The target is a RidA family protein from Alphaproteobacteria, and the binder is an antibody Fv. No experiment stands behind anything here: the structures and binding outcomes are all predictions.

Target sequence: MAAYCRAVVEGDYIHVSGTVGADPETGEMPEDAGLQARNIFRIVKPVLEENGSGIDLVIRNRVFLTDIEHLQAVAEVLRENFADNPPANTTLLTGIPAPGAKVEIEITAKRRDA

Starting design: VH: QVQLQQPGAELVQPGTSVRLSCKASGYTFTDYFIHWVKQRPGQGLEWIGEILPQYDLVNYNEKFKTKATLTVDKSSSTAYMQLSSLTSEDSAVYYCTRSEIYFPYFDYWGQGTLVTVSA VL: DIQMTQSPASLSASVGETVTITCRASGNILIILAWYQQKQGKSPQLLVYNAKKLADGVPSRFSGSESGTQYSLKINSLQPEDFGSYYCQHYKYLPYTFGSGTKLELK

The predicted pose of the binder on its target:
Amino acid sequence: MAAYCRAVVEGDYIHVSGTVGADPETGEMPEDAGLQARNIFRIVKPVLEENGSGIDLVIRNRVFLTDIEHLQAVAEVLRENFADNPPANTTLLTGIPAPGAKVEIEITAKRRDA
Amino acid sequence: QVQLQQPGAELVQPGTSVRLSCKASGYTFTDYFIHWVKQRPGQGLEWIGEILPQYDLVNYNEKFKTKATLTVDKSSSTAYMQLSSLTSEDSAVYYCTRSEIYFPYFDYWGQGTLVTVSA
Amino acid sequence: DIQMTQSPASLSASVGETVTITCRASGNILIILAWYQQKQGKSPQLLVYNAKKLADGVPSRFSGSESGTQYSLKINSLQPEDFGSYYCQHYKYLPYTFGSGTKLELK
């Protein structure tokens, strides 16, 4: 039911698999790319916190978009989440295999106290 | 060193068009937005719009959507803004400036081009 | 559109004084705000981004802060090179907008 992302903890870092924005409660992929991006953070934030980290400790994003038209909506979500500690970012235009997905985000974070 | 080079002045006639240039150097031109900002004497700064050269992605301030046209020439790392149907209200300094994609604060600025629309 | 209300419009001060300039946003922009300095006859230059972070090379006498939708730029112990105009700008949503500016003049 709830969407989940896989994370690998190695040393001082947490590596979160690329995550798409299905609704974490229903599993449905919304049409709006901005809402997909918000769902990604709803999924990723608890996983970081369970592993001794948080959004404030993210150091690297990779953002995958299916179309450049999604960039502004996704960027607004990233600004909301990362303004306090902006990570390094790379953006690519590419296909995303999950049906209906317009954005996928891959995240690397530090562990707190690392 | 990041530089944005603009011509210092343009004297133009009402009702005509002018194309302002902004030549970028010292960084990967296609990875950053170029923005244009208007400053009239005694008035503040107004954001006109932005272009991301990699994709020719353009976003305009609605106020300027019929006045300004933003383009780039990637081969010469040059951004352009064309201003159409010039009036005295278009007399101003026009800056080009740069930002990264996700946090578009303006980290480097051109010296500005003074456009004077003479009667 | 988000409007930025900047105050004061002008301010006279002496070298060594501490001054504060404020901007108020008409909507919630979180900390997604920058401050620029423009010296007479020159281009604006970035001072602060994301409300509190100093741009490279900016002296520590400059500091930014926020409370709700109000944002402040503080300049401790003014130096002769600090006189000029100051602008805030938000970049959370399109269109990006600037405050009306504050002219800081030598008394």

Heavy-chain residues carry the prefix H:, light-chain residues L:, and target residues none. Numbering is sequential along each chain.

The starting design sits on a helical stretch of the target, from Ile68 to Phe82, and on the loop after it. In CDR-H3, H:Tyr102 lies against helix residues Leu71, Ala75 and Leu78 and reaches strand residues Asn89 and Thr91. Beside it, H:Phe103 meets Arg79, Phe82, Ala83 and Pro86. CDR-H2 covers the Ile68 end, while the light chain runs from Gln72 past Arg79 and Glu80 to Asp84. For now, this is the best design so far.

Do H:Y102S and H:F103L together leave binding unchanged?

Result: No, predicted binding falls sharply. The variant has no reliable pose, so its contacts cannot be read. Both CDR-H3 rings give way to smaller side chains, probably leaving a largely nonpolar surface poorly covered, though the two effects cannot be separated.

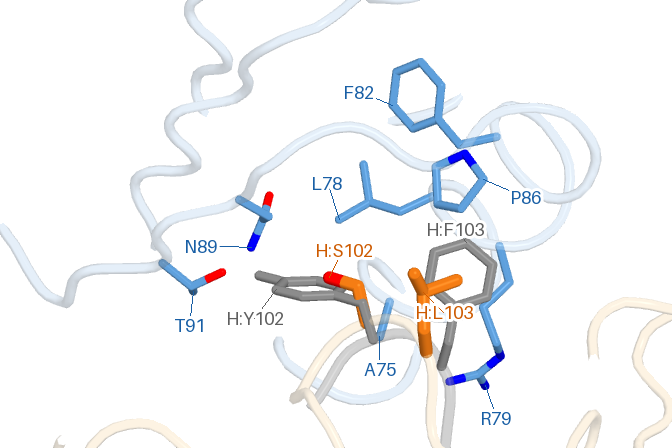
H:Y102S and H:F103L near Leu78, Arg79 and Phe82, with old side chains gray, new ones orange and target residues blue. In every panel, a dashed line is a polar contact in that particular model; a bond that most other predictions lack is treated as absent in the text.

A colleague expects H:P104E with L:I32K to bind more poorly than the best design so far. Is that so?

Result: Yes, far more poorly in the prediction. Both original residues rest against Arg79, and the variant finds no dependable placement. Glutamate could in principle pair with arginine, but it replaces a proline that restrains CDR-H3, while lysine brings a like charge.

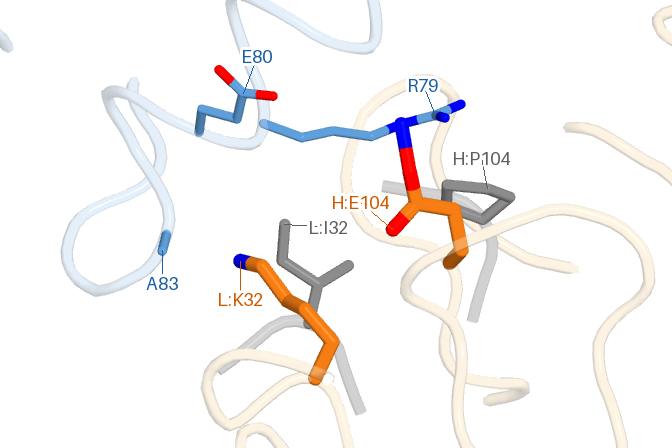
H:P104E and L:I32K with Arg79, Glu80 and Ala83.

Would H:E50Y, H:Y55L, H:P104S and L:I31N leave binding unaffected?

Result: No, computed binding drops steeply. H:Glu50 has no steady contact to lose, but H:Tyr55 covers Ile68 and Leu93, H:Pro104 meets Arg79, and L:Ile31 meets Ala83 and Asp84. With no trustworthy pose afterwards, the loss cannot be traced to any one edit.

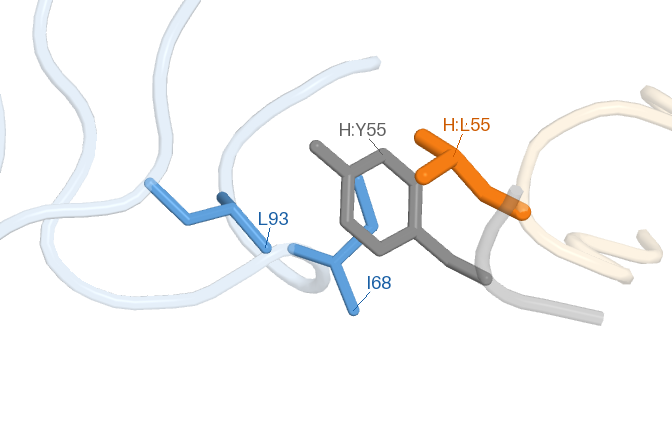
H:Y55L with Ile68 and Leu93.

Does H:Y102Q alone leave binding unchanged?

Result: No, predicted binding goes down a long way, and the pose becomes uncertain. Glutamine can hydrogen-bond, as the tyrosine does with Thr91, but it is a poor match for Leu71, Ala75 and Leu78. This suggests that the position needs nonpolar surface.

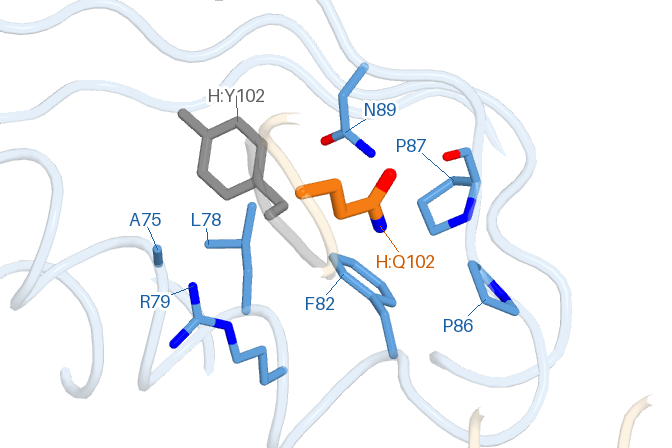
H:Y102Q, laid onto the earlier design's pose, with Ala75, Leu78, Arg79 and Asn89.

Is it true that a variant with H:Y102T, L:I32V, L:N50R and L:Y96E binds more poorly?

Result: Yes, the modelled loss is large, and no clear pose emerges. The edits put a small polar residue by Leu78, trim a side chain beside Arg79, and replace the asparagine that hydrogen-bonds to the Ala83 backbone. They also add charge where L:Tyr96 only grazes Gln72 and Arg79. Any of these could contribute.

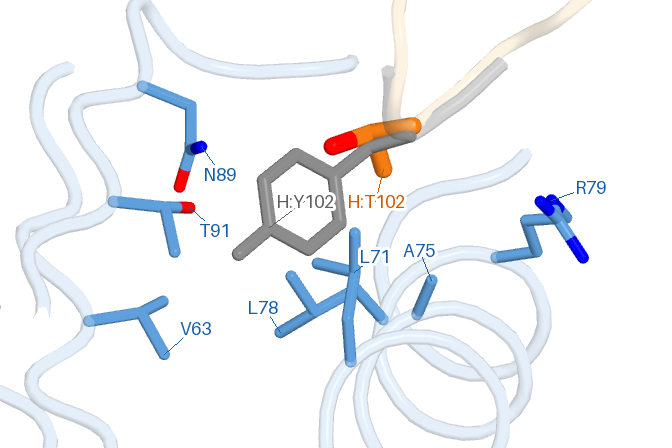
H:Y102T with Leu71, Ala75, Leu78 and Thr91.

Would H:E50H, H:Y102W, L:Y91E and L:K92R leave binding unaffected?

Result: No, predicted binding drops. H:Trp102 covers the same patch as tyrosine and hydrogen-bonds to Asn89, L:Arg92 keeps the salt bridge to Glu80, and H:His50 just brushes Gln72. However, all three backbone hydrogen bonds to Arg79, from H:102, L:91 and L:92, disappear, and H:Phe103 loses Arg79, Phe82 and Ala83. The few contacts gained elsewhere apparently cannot make up for this loosening.

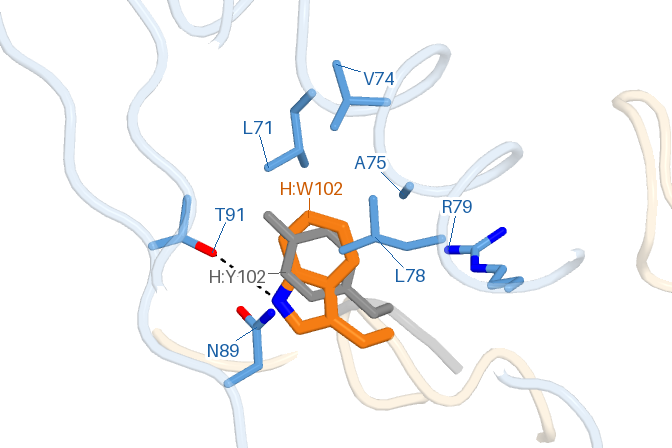
H:Y102W with Leu71, Leu78, Arg79 and Asn89.

Does L:I32K on its own leave binding unchanged?

Result: No, computed binding falls sharply, with no convincing pose. This CDR-L1 edit is therefore enough for a large loss without H:P104E. Isoleucine lies against Arg79, and a lysine there probably both repels the arginine and gives up nonpolar contact.

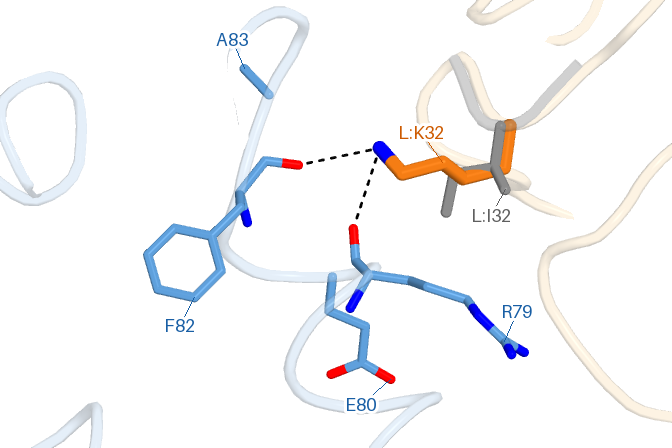
L:I32K with Arg79, Glu80 and Ala83.

Would a colleague be right to expect poorer binding from H:F103Q?

Result: Yes, predicted binding is weaker. Where phenylalanine lies across Arg79, Phe82, Ala83 and Pro86, glutamine only skims Pro86. L:Asn50 also stops packing against Ala83. The junction of helix and loop seems to favor a broad ring over a flexible amide.

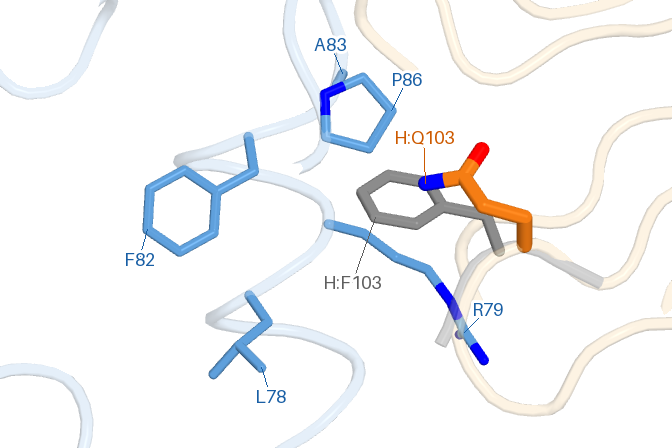
H:F103Q with Arg79, Phe82, Ala83 and Pro86.

Is it true that L:Y91V would leave binding unaffected?

Result: No, modelled binding declines. The hydrogen bond from this CDR-L3 residue's backbone to Arg79 is lost, as is the salt bridge between L:Lys92 and Glu80. Ala83 trades contact with L:Asn50 for L:Ile32. Valine has the same backbone atoms, so the tyrosine ring probably acts indirectly, holding the loop in position.

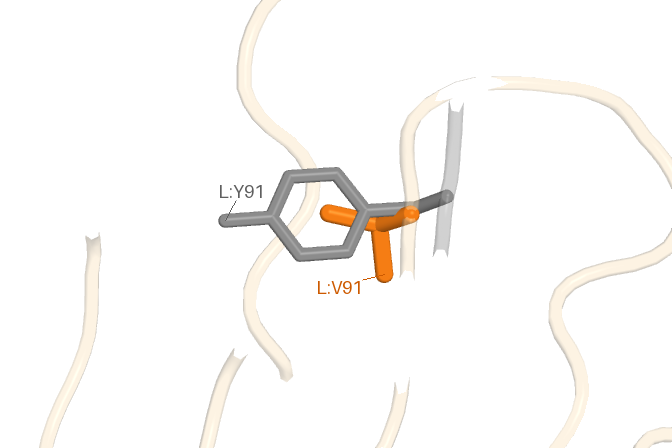
L:Y91V, with no target residue close enough to be drawn.

Does H:Y102K leave binding unchanged?

Result: No, predicted binding falls steeply. Lysine still reaches Leu78 and Asn89 and keeps the backbone hydrogen bond to Arg79, but it loses Leu71, Ala75 and Thr91, and the pose shifts. A positive charge is probably unwelcome on this oily patch next to an arginine.

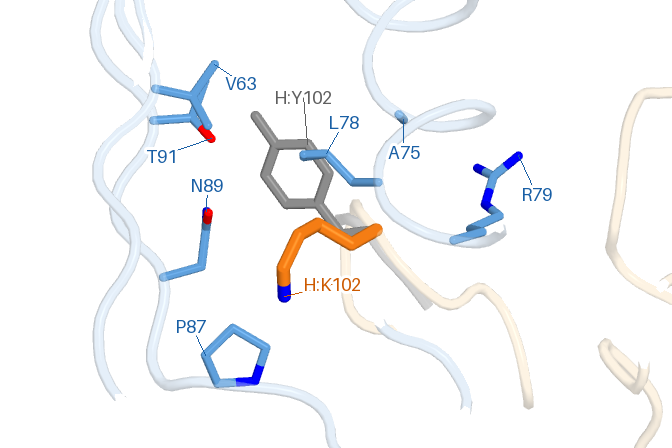
H:Y102K with Ala75, Leu78, Arg79 and Asn89.

Is it true, as a colleague thinks, that H:L57Y binds more poorly than the best design so far?

Result: No, it is predicted to bind more strongly. In CDR-H2, leucine hardly reaches Ile68 and Leu71, whereas tyrosine packs against both and hydrogen-bonds to the Gln72 backbone. The longer side chain appears to close a gap. Elsewhere, L:Tyr96 gains a hydrogen bond to Arg79 and H:Tyr102 packs less closely on Thr91. The edit is carried forward.

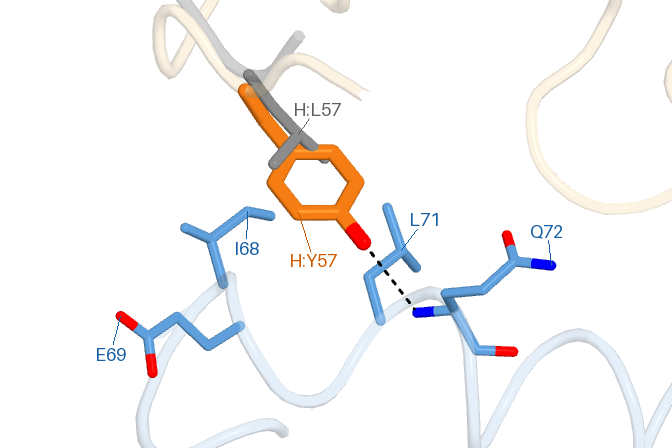
H:L57Y with Ile68, Leu71 and Gln72.

Would H:Y57P with L:I31L leave binding unaffected?

Result: No, computed binding drops a long way. Proline retains Ile68 but gives up Leu71 and the Gln72 hydrogen bond. Leucine, branched differently from isoleucine, makes only glancing contact with Ala83 and Asp84. Both ends of the interface thin out, and either may be responsible.

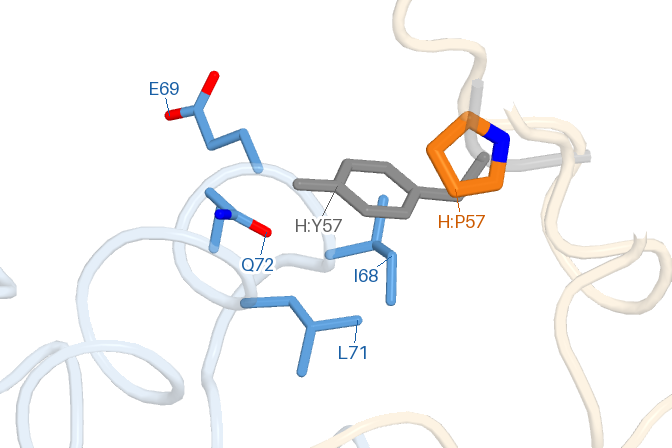
H:Y57P with Ile68, Leu71 and Gln72.

Do H:Y102I and H:F103W together leave binding unchanged?

Result: No, predicted binding goes up. H:Ile102 keeps Ala75, Leu78 and the backbone hydrogen bond to Arg79, but lets go of Leu71, Asn89 and Thr91. H:Trp103 meets the same four residues as phenylalanine, and L:Tyr96 loses its bond to Arg79.

These contacts do not explain the gain. A compact nonpolar residue beside a broader ring may simply fit better, but neither edit is tested alone. Both are kept, showing that H:102 need not be aromatic in this setting.

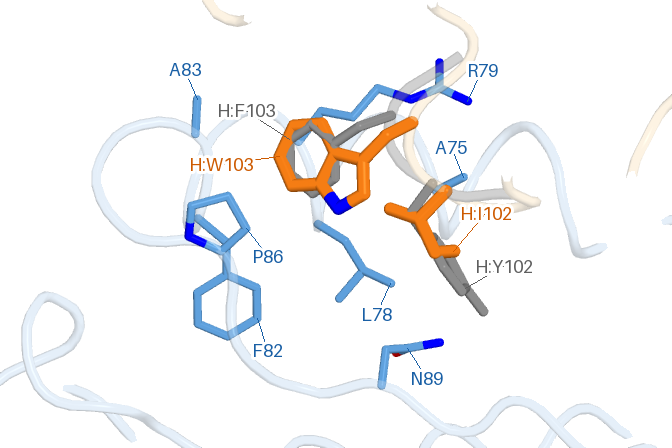
H:Y102I and H:F103W with Ala75, Leu78, Arg79, Phe82 and Pro86.

Should we expect poorer binding from H:V58T?

Result: No, modelled binding is comparable. The two side chains are similar in shape, and neither makes steady contact with the target from this CDR-H2 position. The best design so far keeps its valine.

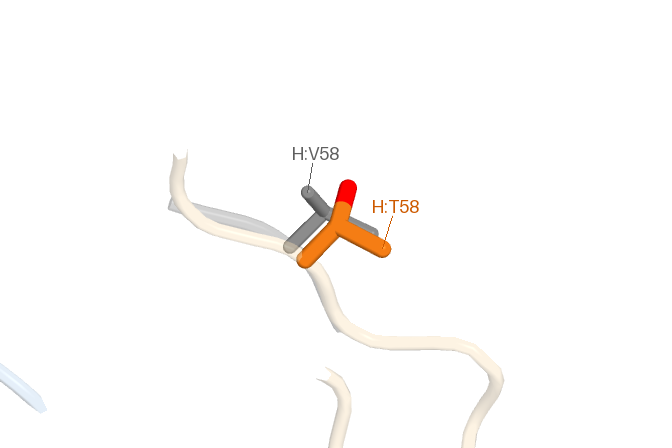
H:V58T, with no target residue near enough to be shown.

Is it true that H:W103D with L:I32Y would leave binding unaffected?

Result: No, predicted binding falls sharply. L:Tyr32 packs against Arg79 and Ala83 and hydrogen-bonds to the Arg79 backbone. H:Asp103, despite its opposite charge, scarcely meets Arg79 and abandons Phe82, Ala83 and Pro86. Nearby, H:Ile102 loses Ala75, L:Ile31 loses Asp84, and L:Asn50 loses its hydrogen bond. Given the H:F103Q outcome, the missing ring is a likely cause, though the tyrosine may share the blame.

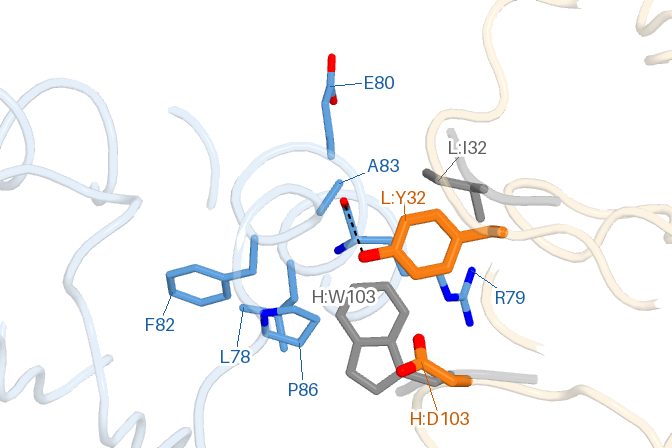
H:W103D and L:I32Y with Arg79, Phe82, Ala83 and Pro86.

Do H:Y55V, H:V58T, L:Y93N and L:L94M together leave binding unchanged?

Result: No, computed binding rises. H:Val55 keeps Ile68 and gives up Leu93, while L:Asn93 and L:Met94 meet Glu76 and Gln72 as their predecessors do. H:Tyr57 now packs against Gln72 and L:Lys53 against Pro86, although L:Lys92 packs less on Glu80. Small adjustments at the rim may seat the binder better. H:V58T is neutral alone, and no single edit can take the credit. All four are carried forward.

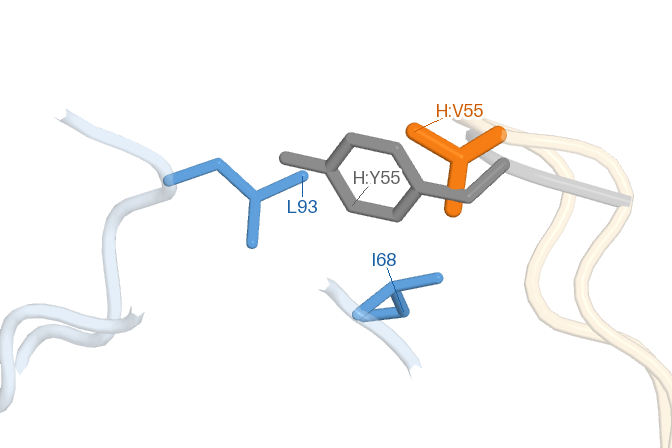
H:Y55V with Ile68 and Leu93.

A colleague suspects that H:P104E with L:I31W binds more poorly than the best design so far. Does it?

Result: Yes, predicted binding is weaker. H:Glu104 forms a salt bridge with Arg79 and a hydrogen bond with Gln72, and L:Lys52 pairs with Asp84. Yet L:Trp31 keeps only Asp84, losing Ala83, and H:Ile101 moves from Leu71 to Thr91. The new polar contacts may not repay the cost of burying charge and disturbing the packing.

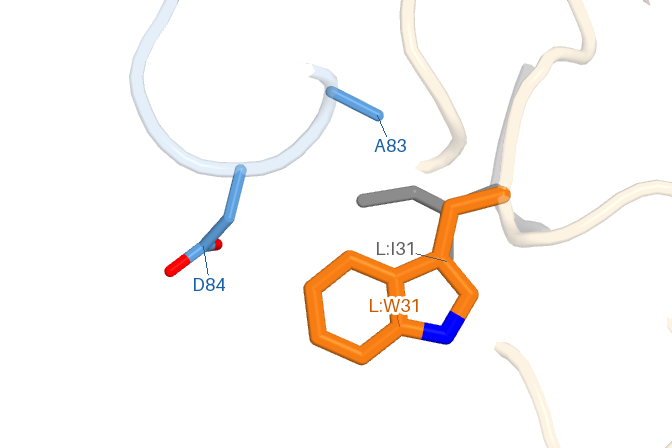
L:I31W with Ala83 and Asp84.

The best design overall carries H:Y55V, H:L57Y, H:V58T, H:Y102I, H:F103W, L:Y93N and L:L94M. It is predicted to bind far better than the starting design, with a confidently modelled interface.

Final design: VH: QVQLQQPGAELVQPGTSVRLSCKASGYTFTDYFIHWVKQRPGQGLEWIGEILPQVDYTNYNEKFKTKATLTVDKSSSTAYMQLSSLTSEDSAVYYCTRSEIIWPYFDYWGQGTLVTVSA VL: DIQMTQSPASLSASVGETVTITCRASGNILIILAWYQQKQGKSPQLLVYNAKKLADGVPSRFSGSESGTQYSLKINSLQPEDFGSYYCQHYKNMPYTFGSGTKLELK

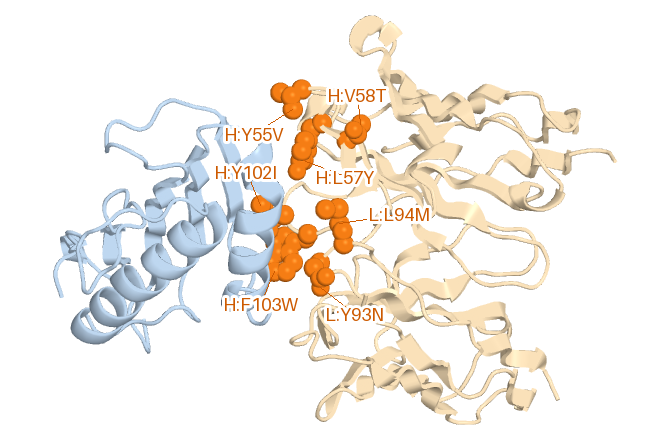
The whole final complex, with the target pale blue, the binder pale orange and side chains that differ from the start as orange spheres.

So what does this target want? The predictions favor nonpolar cover along its helix: tyrosine at H:57 against Ile68, Leu71 and Gln72, a hydrophobic residue at H:102 against Ala75 and Leu78, and a large aromatic at H:103 against Phe82, Ala83 and Pro86. Isoleucine with tryptophan is the best pair tried at those two CDR-H3 positions.

Around Arg79, the predictions favor preserving the backbone hydrogen bonds from H:102, L:Tyr91 and L:Lys92, along with the packing of L:Ile32 and the salt bridge from L:Lys92 to Glu80. H:Pro104, L:Ile31 and L:Asn50 also look worth keeping, though they are only ever changed alongside other residues. There is more freedom at H:55, H:58, L:93 and L:94.

The predictions disfavor polar or charged side chains at H:102 and H:103, lysine at L:32 and valine at L:91. Nor is Arg79 an easy invitation to add an acid: every variant that places one beside it is predicted to bind worse, even when the salt bridge forms.